# Editing a minibinder against an ArsR-type helix-turn-helix domain

The surface covered by the binder is mostly helical, with aromatic and aliphatic side chains lying among charged ones. It belongs to an HTH arsR-type domain-containing protein from unclassified Bacillota, and the binder is a 92-residue minibinder. Every structure and binding outcome here is computed, and none is measured.

Target sequence: MDPVLIFKALGDPIRYAIYTSLTGKECCACNLLEKFSISQPTLSHHMHKLVDSGIINVRKDGIWMRYSINPIAQDQLKELFRPLKFLTQCEL

Starting binder: MSLAKKIVKEVRESGDPAKVIESAAKRVKESGVTPEEFKAGIESEEDMKELARGAESAEEIMKKLAEEDEDDDNSVFFGFLLFMAHFLKENS

Computed backbone of the complex, before any changes:
């Protein structure tokens, strides 16, 4: 997992909003199209970027594509910030 | 003072934190600092909250810059900030 690739994929507010919308759930492309009111080619482009980064998983469900957060990648990114929570005391 | 601490101070003191974040994205890109190196300069939750405040005000600038060049390293910094802001909300 390469955090540079993931942050680059998340560095678009639309892609970031898609990412957060998948918190605790799995969505098909049709749900995402309705929610974000974007064209299918535009959504396909965004999802391709997110899947290629490793932060979003895709699975085939019959003829449908379903998207979810990759919990391994998400947890690894959270570990980057976890020591900050333990350093909330001013040490500077 | 780390680059992160300088940017935090600028966000805290600015009447236009969105512009500070736009300028900071270019400074971080030009410095060649990795996400891990930038994170190491963030030593308190208060600093993270100030950066998150700046990032929220800069979302339209982030969107415009992402449309101009998807492969721009500015997107890495924006993704870092957006993820950090989300992490803070989950853990507050």
């Amino acid at each position: 997992m390469d955090p540079v690739l993931i942050f680059k994929a998340l560095g678009d507010p639309i892609r970031y909003a898609i990412y957060t919308s998948l918190t605790g759930k799995e969505c098909c492309a049709c749900n995402l199209l309705e929610k974000f009111s974007i064209s299918q080619p535009t959504l396909s482009h965004h999802m391709h970027k997110l899947v290629d980064s490793g932060i979003i998983n895709v699975r085939k469900d019959g003829i449908w594509m379903r998207y979810s957060i990759n919990p391994i990648a998400q947890d690894q990114l959270k570990e980057l910030f976890r020591p900050l929570k333990f350093l909330t005391q001013c040490e500077l | 003072m780390s680059l992160a601490k300088k940017i935090v101070k600028e966000v805290r003191e600015s009447g236009d934190p969105a512009k500070v974040i736009e300028s900071a994205a270019k400074r971080v890109k030009e410095s060649g600092v990795t996400p891990e190196e930038f994170k190491a300069g963030i030593e308190s939750e208060e600093d993270m909250k100030e950066l998150a405040r700046g990032a929220e005000s800069a979302e339209e600038i982030m969107k415009k810059l992402a449309e101009e060049d998807e492969d721009d390293d500015n997107s890495v910094f924006f993704g870092f900030l957006l993820f950090m802001a989300h992490f803070l909300k989950e853990n507050s």

The starting design is the first lead, and each round edits the current lead. Residues belong to the binder unless marked as the target's.

## Round 1: Asn82, Arg85, Phe86 and Leu87

Asparagine in place of Leu82, arginine in place of Ala85, phenylalanine in place of His86 and leucine in place of Phe87 together improve predicted binding. All lie in helix 5. Asn82 keeps the backbone hydrogen bond to target Tyr16 and adds one to the backbone of target Leu10, which a leucine side chain cannot make. Arg85 gains packing on target Tyr16, Phe86 reaches target Tyr19, and Leu87 still rests on target Lys78 and Phe81. No edit can be credited alone, and all four pass into the current lead.

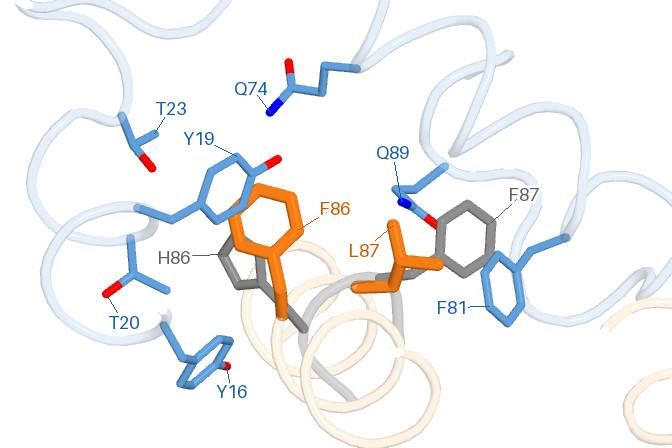
Phe86 and Leu87 replace histidine and phenylalanine near target Tyr16, Tyr19 and Phe81, with old side chains gray, new ones orange and target residues blue. Dashes in these pictures mark polar contacts in a single prediction; a bond that most other predictions lack is treated as absent in the text.

## Round 2: Leu36

Given leucine in place of Glu36, predicted binding stays level. The helix 3 glutamate packs on target Leu80, whereas leucine only grazes it, so the more hydrophobic side chain appears to bury little. The edit is not kept.

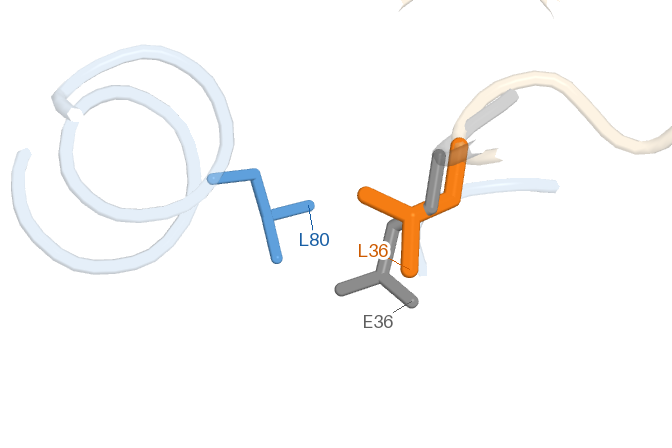
Leucine replaces Glu36 near target Leu80.

## Round 3: Val75

Against the current lead, valine in place of Ser75 raises predicted affinity. In helix 5, serine packs only on target Lys8, while valine also covers target Gly11. Glycine leaves the helix surface open, and a small branched side chain plausibly fills that space. Val75 joins the current lead.

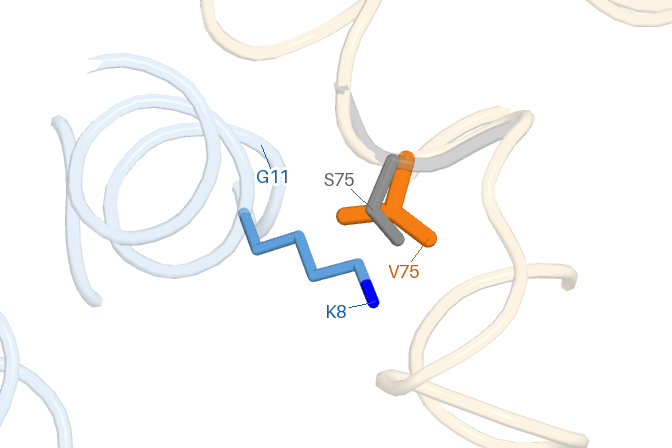
Valine replaces Ser75 beside target Lys8 and Gly11.

## Round 4: Ala36, Ser72, Ser75 and Leu82

With alanine in place of Glu36, serine in place of Asp72, serine in place of Val75 and leucine in place of Asn82, recognition is predicted to deteriorate. Two of these are reversions, which give up the packing on target Gly11 and the hydrogen bond to target Leu10. They are the likeliest causes, since positions 36 and 72 hardly touch the target. The current lead stands.

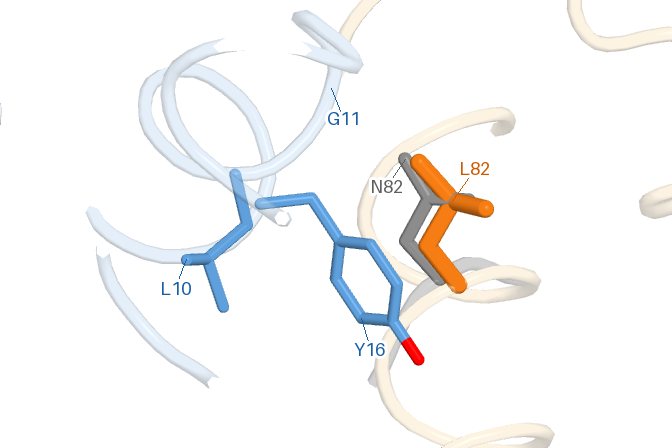
Leucine replaces Asn82 near target Leu10, Gly11 and Tyr16.

## Round 5: Phe62, Leu78, Ala80 and Asp90

With phenylalanine in place of Met62, leucine in place of Phe78, alanine in place of Phe80 and aspartate in place of Glu90, the modelled binder holds the target far less firmly. Leu78 nearly loses target Gly11, and Ala80 no longer reaches target Phe81. Phe62 still packs on target Pro13 and Asp90 still pairs with target Lys78, so suspicion falls on the two lost rings. The set is discarded.

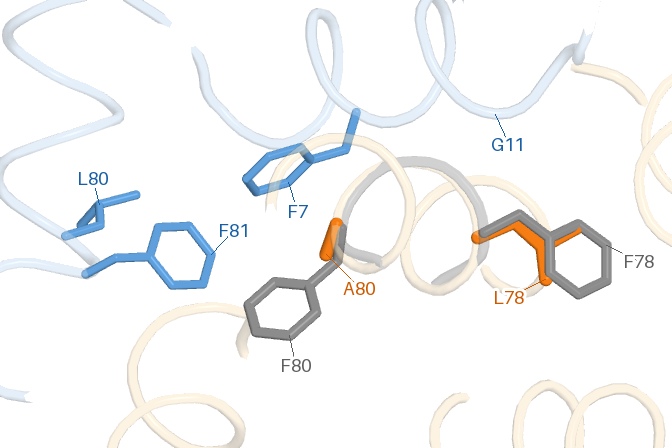
Alanine replaces Phe80 and leucine replaces Phe78 near target Phe7, Gly11 and Phe81.

## Round 6: Met35, Thr70, Ile76 and Tyr80

Following methionine in place of Pro35, threonine in place of Glu70, isoleucine in place of Val76 and tyrosine in place of Phe80, the binder is expected to bind about as tightly as the current lead. Tyr80 preserves the ring packing on target Phe7 and Phe81, while positions 35 and 76 lose target Phe7. In the loop, Thr70 forfeits salt bridges to target Arg15 and Lys49, which may matter little or be offset by a new one between Asp72 and target Lys8. Nothing is carried forward.

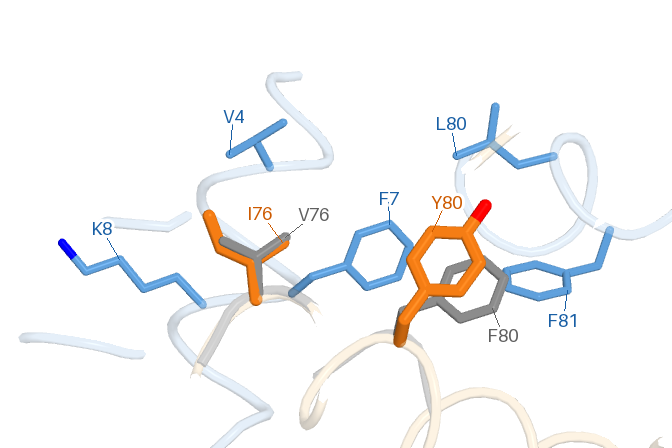
Isoleucine replaces Val76 and tyrosine replaces Phe80 near target Val4, Phe7, Lys8 and Phe81.

## Round 7: Leu39

Leucine in place of Lys39 does essentially nothing to predicted binding. This helix 3 position trades a hydrogen bond to the backbone of target Leu80 for added packing on target Leu84, apparently an even exchange. Lysine stays.

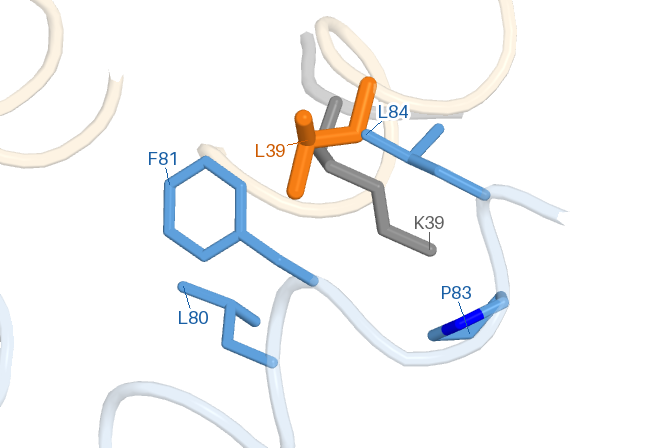
Leucine replaces Lys39 beside target Leu80, Phe81 and Leu84.

## Round 8: Thr82, Leu86, Pro90 and Lys91

Given threonine in place of Asn82, leucine in place of Phe86, proline in place of Glu90 and lysine in place of Asn91, predicted binding drops sharply. Thr82 loses the hydrogen bonds to target Leu10 and Tyr16, and Leu86 keeps only target Tyr19. Pro90 removes the salt bridge to target Lys78 and may disturb the end of helix 5. The blame cannot be apportioned, and the edits are dropped.

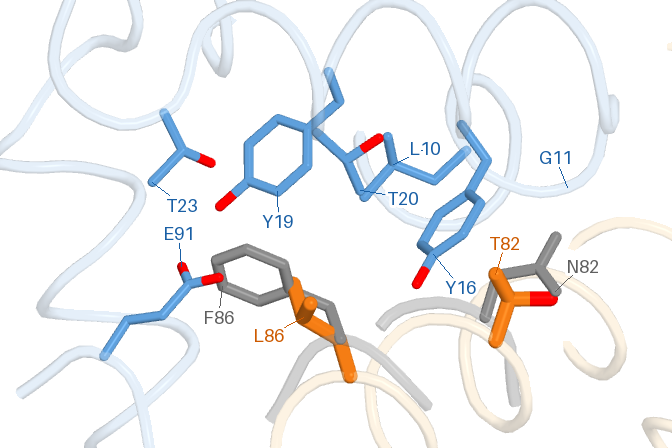
Leucine replaces Phe86 and threonine replaces Asn82 near target Leu10, Tyr16 and Tyr19.

## Round 9: Phe90

Relative to the current lead, phenylalanine in place of Glu90 lowers predicted affinity. The ring packs on target Thr23, but the salt bridge to target Lys78 disappears, as does a distant one between Asp71 and target Lys49. Charge pairing seems more useful here than bulk, and Glu90 remains.

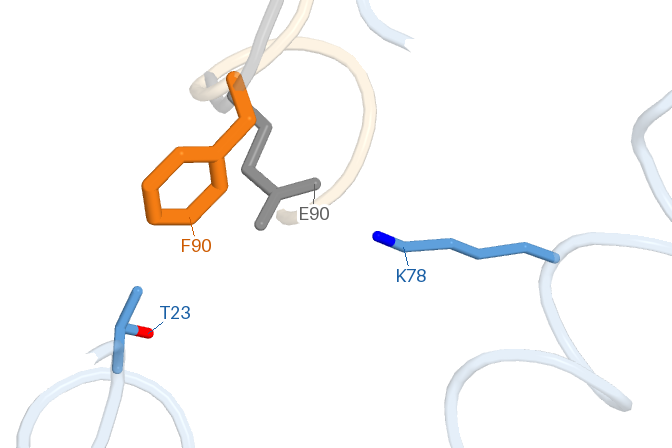
Phenylalanine replaces Glu90 near target Thr23 and Lys78.

## Round 10: Ile39, Ile83, Gln87 and Tyr91

With isoleucine in place of Lys39, isoleucine in place of Phe83, glutamine in place of Leu87 and tyrosine in place of Asn91, recognition is predicted to continue largely unaltered. Ile83 retains hydrophobic packing on target Leu10, Leu77 and Phe81, and Gln87 keeps leucine's partners. Tyr91 adds a hydrogen bond to the backbone of target Phe81, and Ile39 swaps its hydrogen bond for packing. Gains may mask losses, and the current lead is retained.

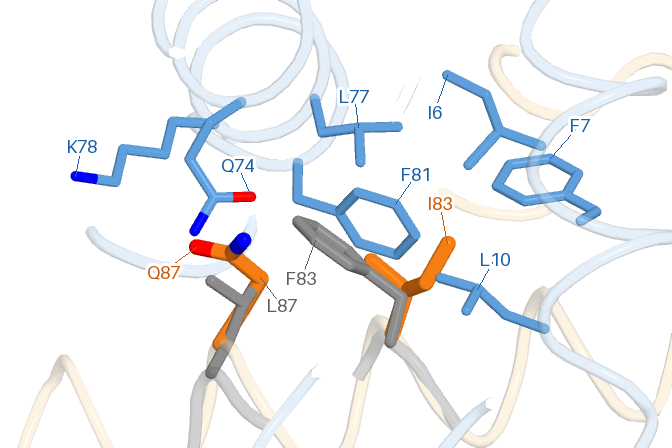
Isoleucine replaces Phe83 and glutamine replaces Leu87 near target Leu10, Leu77, Lys78 and Phe81.

## Round 11: Phe35, Arg39, Trp63 and Ile86

With phenylalanine in place of Pro35, arginine in place of Lys39, tryptophan in place of Lys63 and isoleucine in place of Phe86, the modelled binder holds the target less firmly. Arg39 bonds to the backbone of target Phe81 and Arg82, and Trp63 reaches target Ile14. Ile86, however, loses the backbone hydrogen bond to target Tyr16 and the packing on target Gln74, which may outweigh those additions. None is adopted.

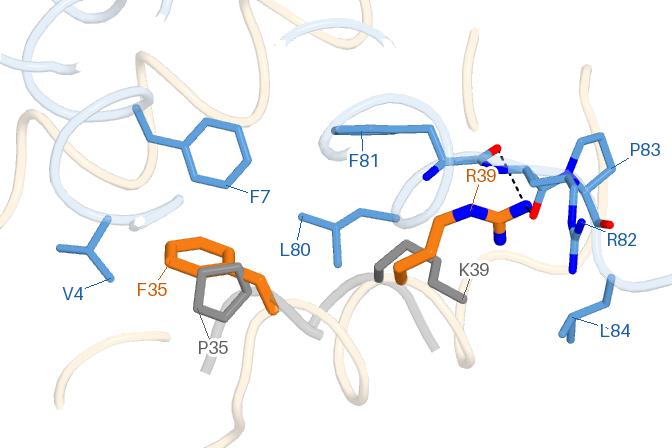
Arginine replaces Lys39 and phenylalanine replaces Pro35 near target Phe7, Phe81 and Arg82.

## Round 12: Ile45

Following isoleucine in place of Glu45, the binder is expected to bind about as tightly as before. The helix 4 glutamate packs on the target's Phe86, while isoleucine has no lasting partner, so that contact appears dispensable. The edit is set aside.

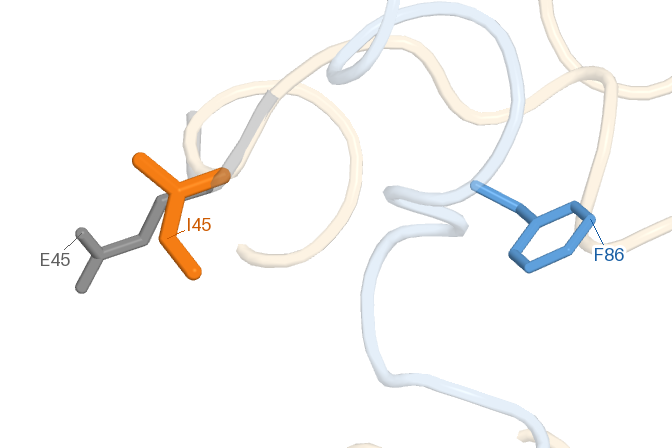
Isoleucine replaces Glu45 near the target's Phe86.

## Round 13: Leu63, Asn79, Lys82 and Tyr85

Leucine in place of Lys63, asparagine in place of Gly79, lysine in place of Asn82 and tyrosine in place of Arg85 greatly reduce predicted binding. The complex cannot be modelled reliably, so the new contacts are unknown. In the current lead, Gly79 lies close to target Phe7, Leu10 and Gly11, where a side chain might not fit, and lysine may not reproduce the bonds of Asn82. The variant is rejected.

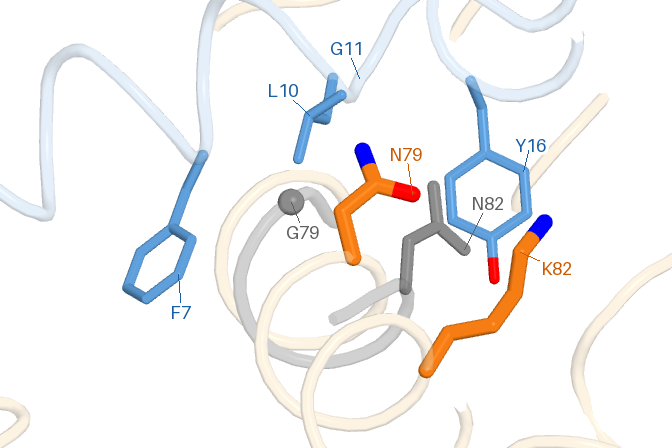
Lysine replaces Asn82 and asparagine replaces Gly79 near target Phe7, Leu10, Gly11 and Tyr16.

## Round 14: Arg36, Phe59, Lys70 and Ala90

Given arginine in place of Glu36, phenylalanine in place of Glu59, lysine in place of Glu70 and alanine in place of Glu90, predicted binding falls steeply. The binder shifts, and although Phe59 packs on target Pro13, the salt bridges to target Arg15, Lys49 and Lys78 vanish. Unlike the neutral threonine of round 6, Lys70 may be repelled by these basic surroundings. All four glutamates stay.

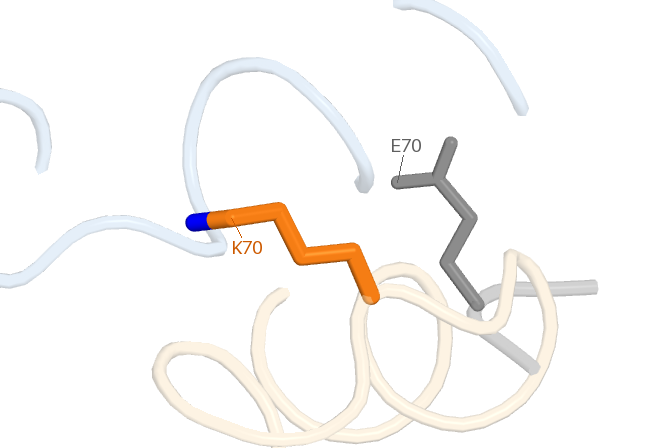
Lysine replaces Glu70, with the old binder laid onto the new pose and no target residue close enough to draw.

## Round 15: Asp44, Tyr83, Gln84 and Tyr86

Against the current lead, aspartate in place of Ser44, tyrosine in place of Phe83, glutamine in place of Met84 and tyrosine in place of Phe86 lower predicted affinity substantially. Tyr86 gains hydrogen bonds to target Thr23 and Gln74. However, Gln84 almost leaves target Phe81, and Tyr83 brings a hydroxyl among the target's hydrophobic side chains. Added polarity in this patch is a plausible cause, and the set is dropped.

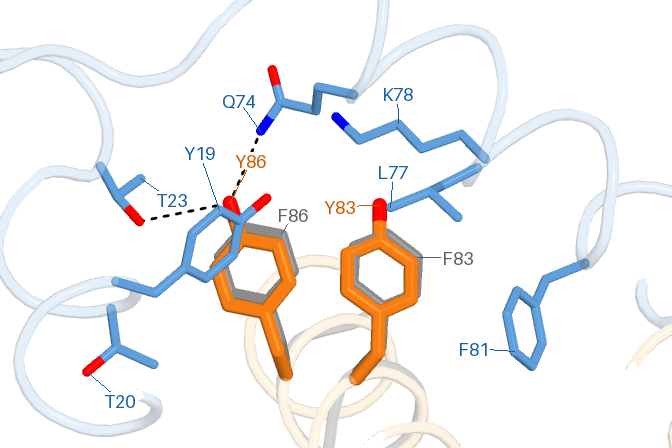
Tyrosines replace Phe83 and Phe86 near target Tyr19, Thr23, Gln74, Leu77 and Phe81.

## Round 16: Asp36, Asn44, Lys70 and Ser83

With aspartate in place of Glu36, asparagine in place of Ser44, lysine in place of Glu70 and serine in place of Phe83, recognition is predicted to deteriorate severely. The small, polar Ser83 loses target Leu10, Tyr19, Leu77 and Lys78, probably leaving a gap. Lys70 again removes the loop's salt bridges, so either edit could be responsible. The current lead is unchanged.

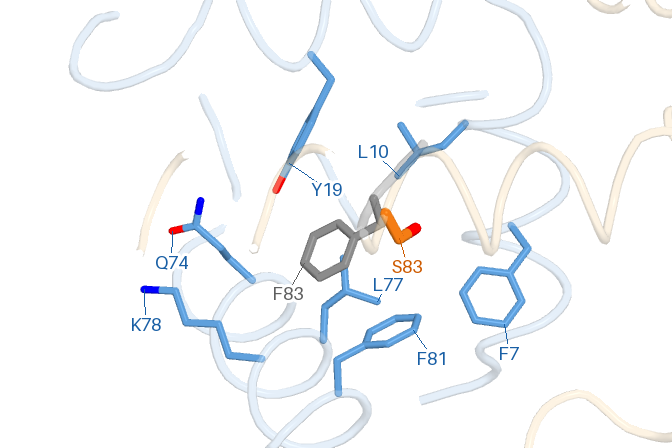
Serine replaces Phe83 near target Phe7, Leu10, Tyr19, Leu77 and Phe81.

## Round 17: Gln45, Met66, Lys85 and Glu89

With glutamine in place of Glu45, methionine in place of Ala66, lysine in place of Arg85 and glutamate in place of Lys89, the modelled binder holds the target less firmly. Met66 and Lys85 keep their partners, target Asp12 and Tyr16, while the unedited Asp71 loses its bonds to target Lys8 and Lys49. The contacts point to no clear cause, and the edits are not kept.

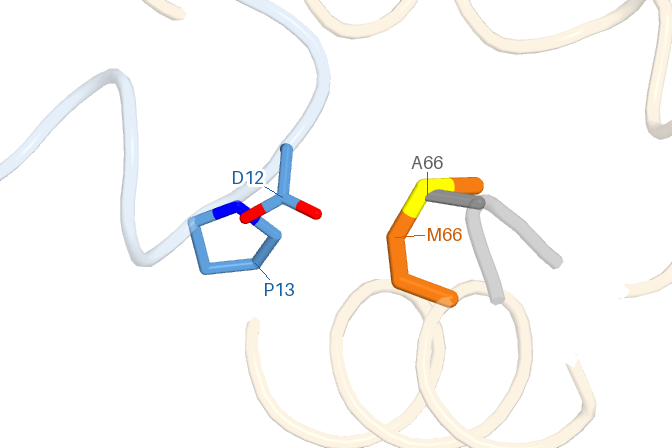
Methionine replaces Ala66 beside target Asp12 and Pro13.

## Round 18: Leu45, Asn71, Ala72 and Ala82

Following leucine in place of Glu45, asparagine in place of Asp71, alanine in place of Asp72 and alanine in place of Asn82, the binder is expected to bind far less tightly. Ala82 loses the hydrogen bonds to target Leu10 and Tyr16, and Asn71 loses the salt bridge to target Lys49. That bridge also disappears in round 6 without net cost, making position 82 the stronger suspect. The set is discarded.

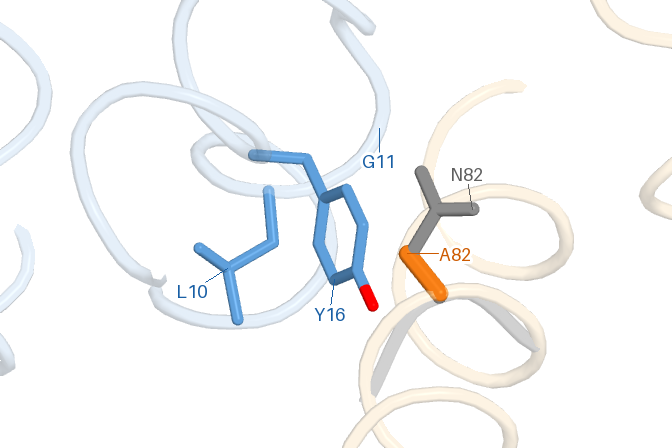
Alanine replaces Asn82 near target Leu10, Gly11 and Tyr16.

## Round 19: Gly45

Glycine in place of Glu45 sharply reduces predicted binding. The binder shifts, and helix 3 loses contacts with target Phe7 and Leu80. Isoleucine also gives up this position's target contact without penalty, so the likelier explanation is that flexible glycine destabilizes helix 4. Glu45 stays.

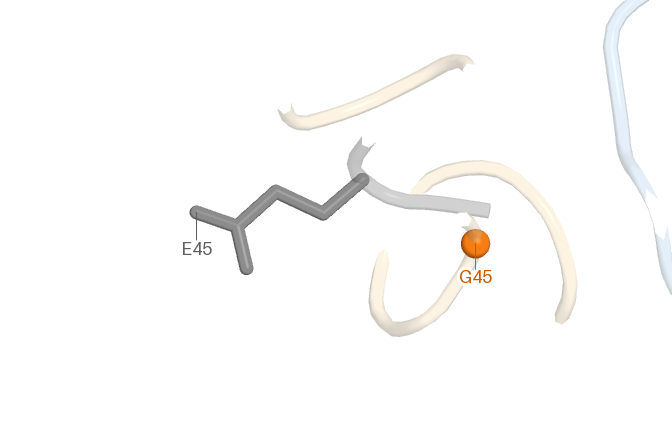
Glycine replaces Glu45, with the old binder laid onto the new pose and no target residue close enough to draw.

## The resulting design

The best design comes from round 3 and carries Val75, Asn82, Arg85, Phe86 and Leu87. It is predicted to bind better than the starting design, with a confidently modelled interface.

Final binder: MSLAKKIVKEVRESGDPAKVIESAAKRVKESGVTPEEFKAGIESEEDMKELARGAESAEEIMKKLAEEDEDDDNVVFFGFLNFMRFLLKENS

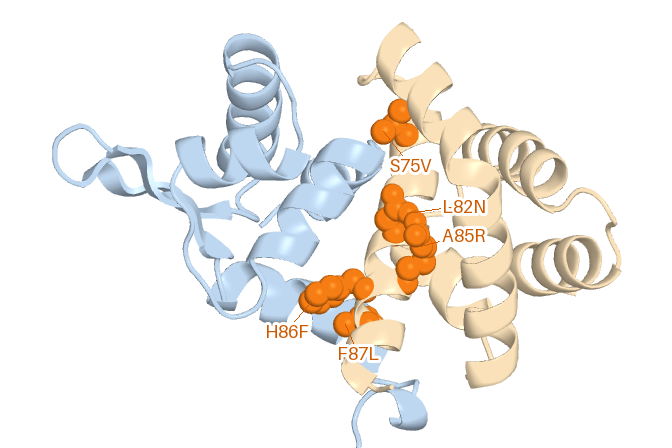
The whole complex is shown with the target pale blue, the binder pale orange and side chains that differ from the start as orange spheres.

## What the predictions favor

Helix 5 carries most of the interface. The clearest preferences, each tested alone, are valine over serine at 75, against target Lys8 and Gly11, and glutamate over phenylalanine at 90, opposite target Lys78.

Grouped edits suggest the rest. The predictions favor asparagine at 82, bonding to the backbone of target Leu10, and phenylalanine at 86, against target Tyr16 and Tyr19, since every replacement of either belongs to a variant with weaker predicted binding. They also favor rings at 78 and 80, over target Gly11, Phe7 and Phe81, hydrophobic side chains at 83 and 84, and probably glycine at 79.

Outside that helix, extra hydrophobicity at 36, 39 or 45 brings no predicted gain. The changes to avoid are glycine at 45 and, less certainly, positive charge at 70 and polar side chains in the patch formed by target Leu10, Leu77 and Phe81.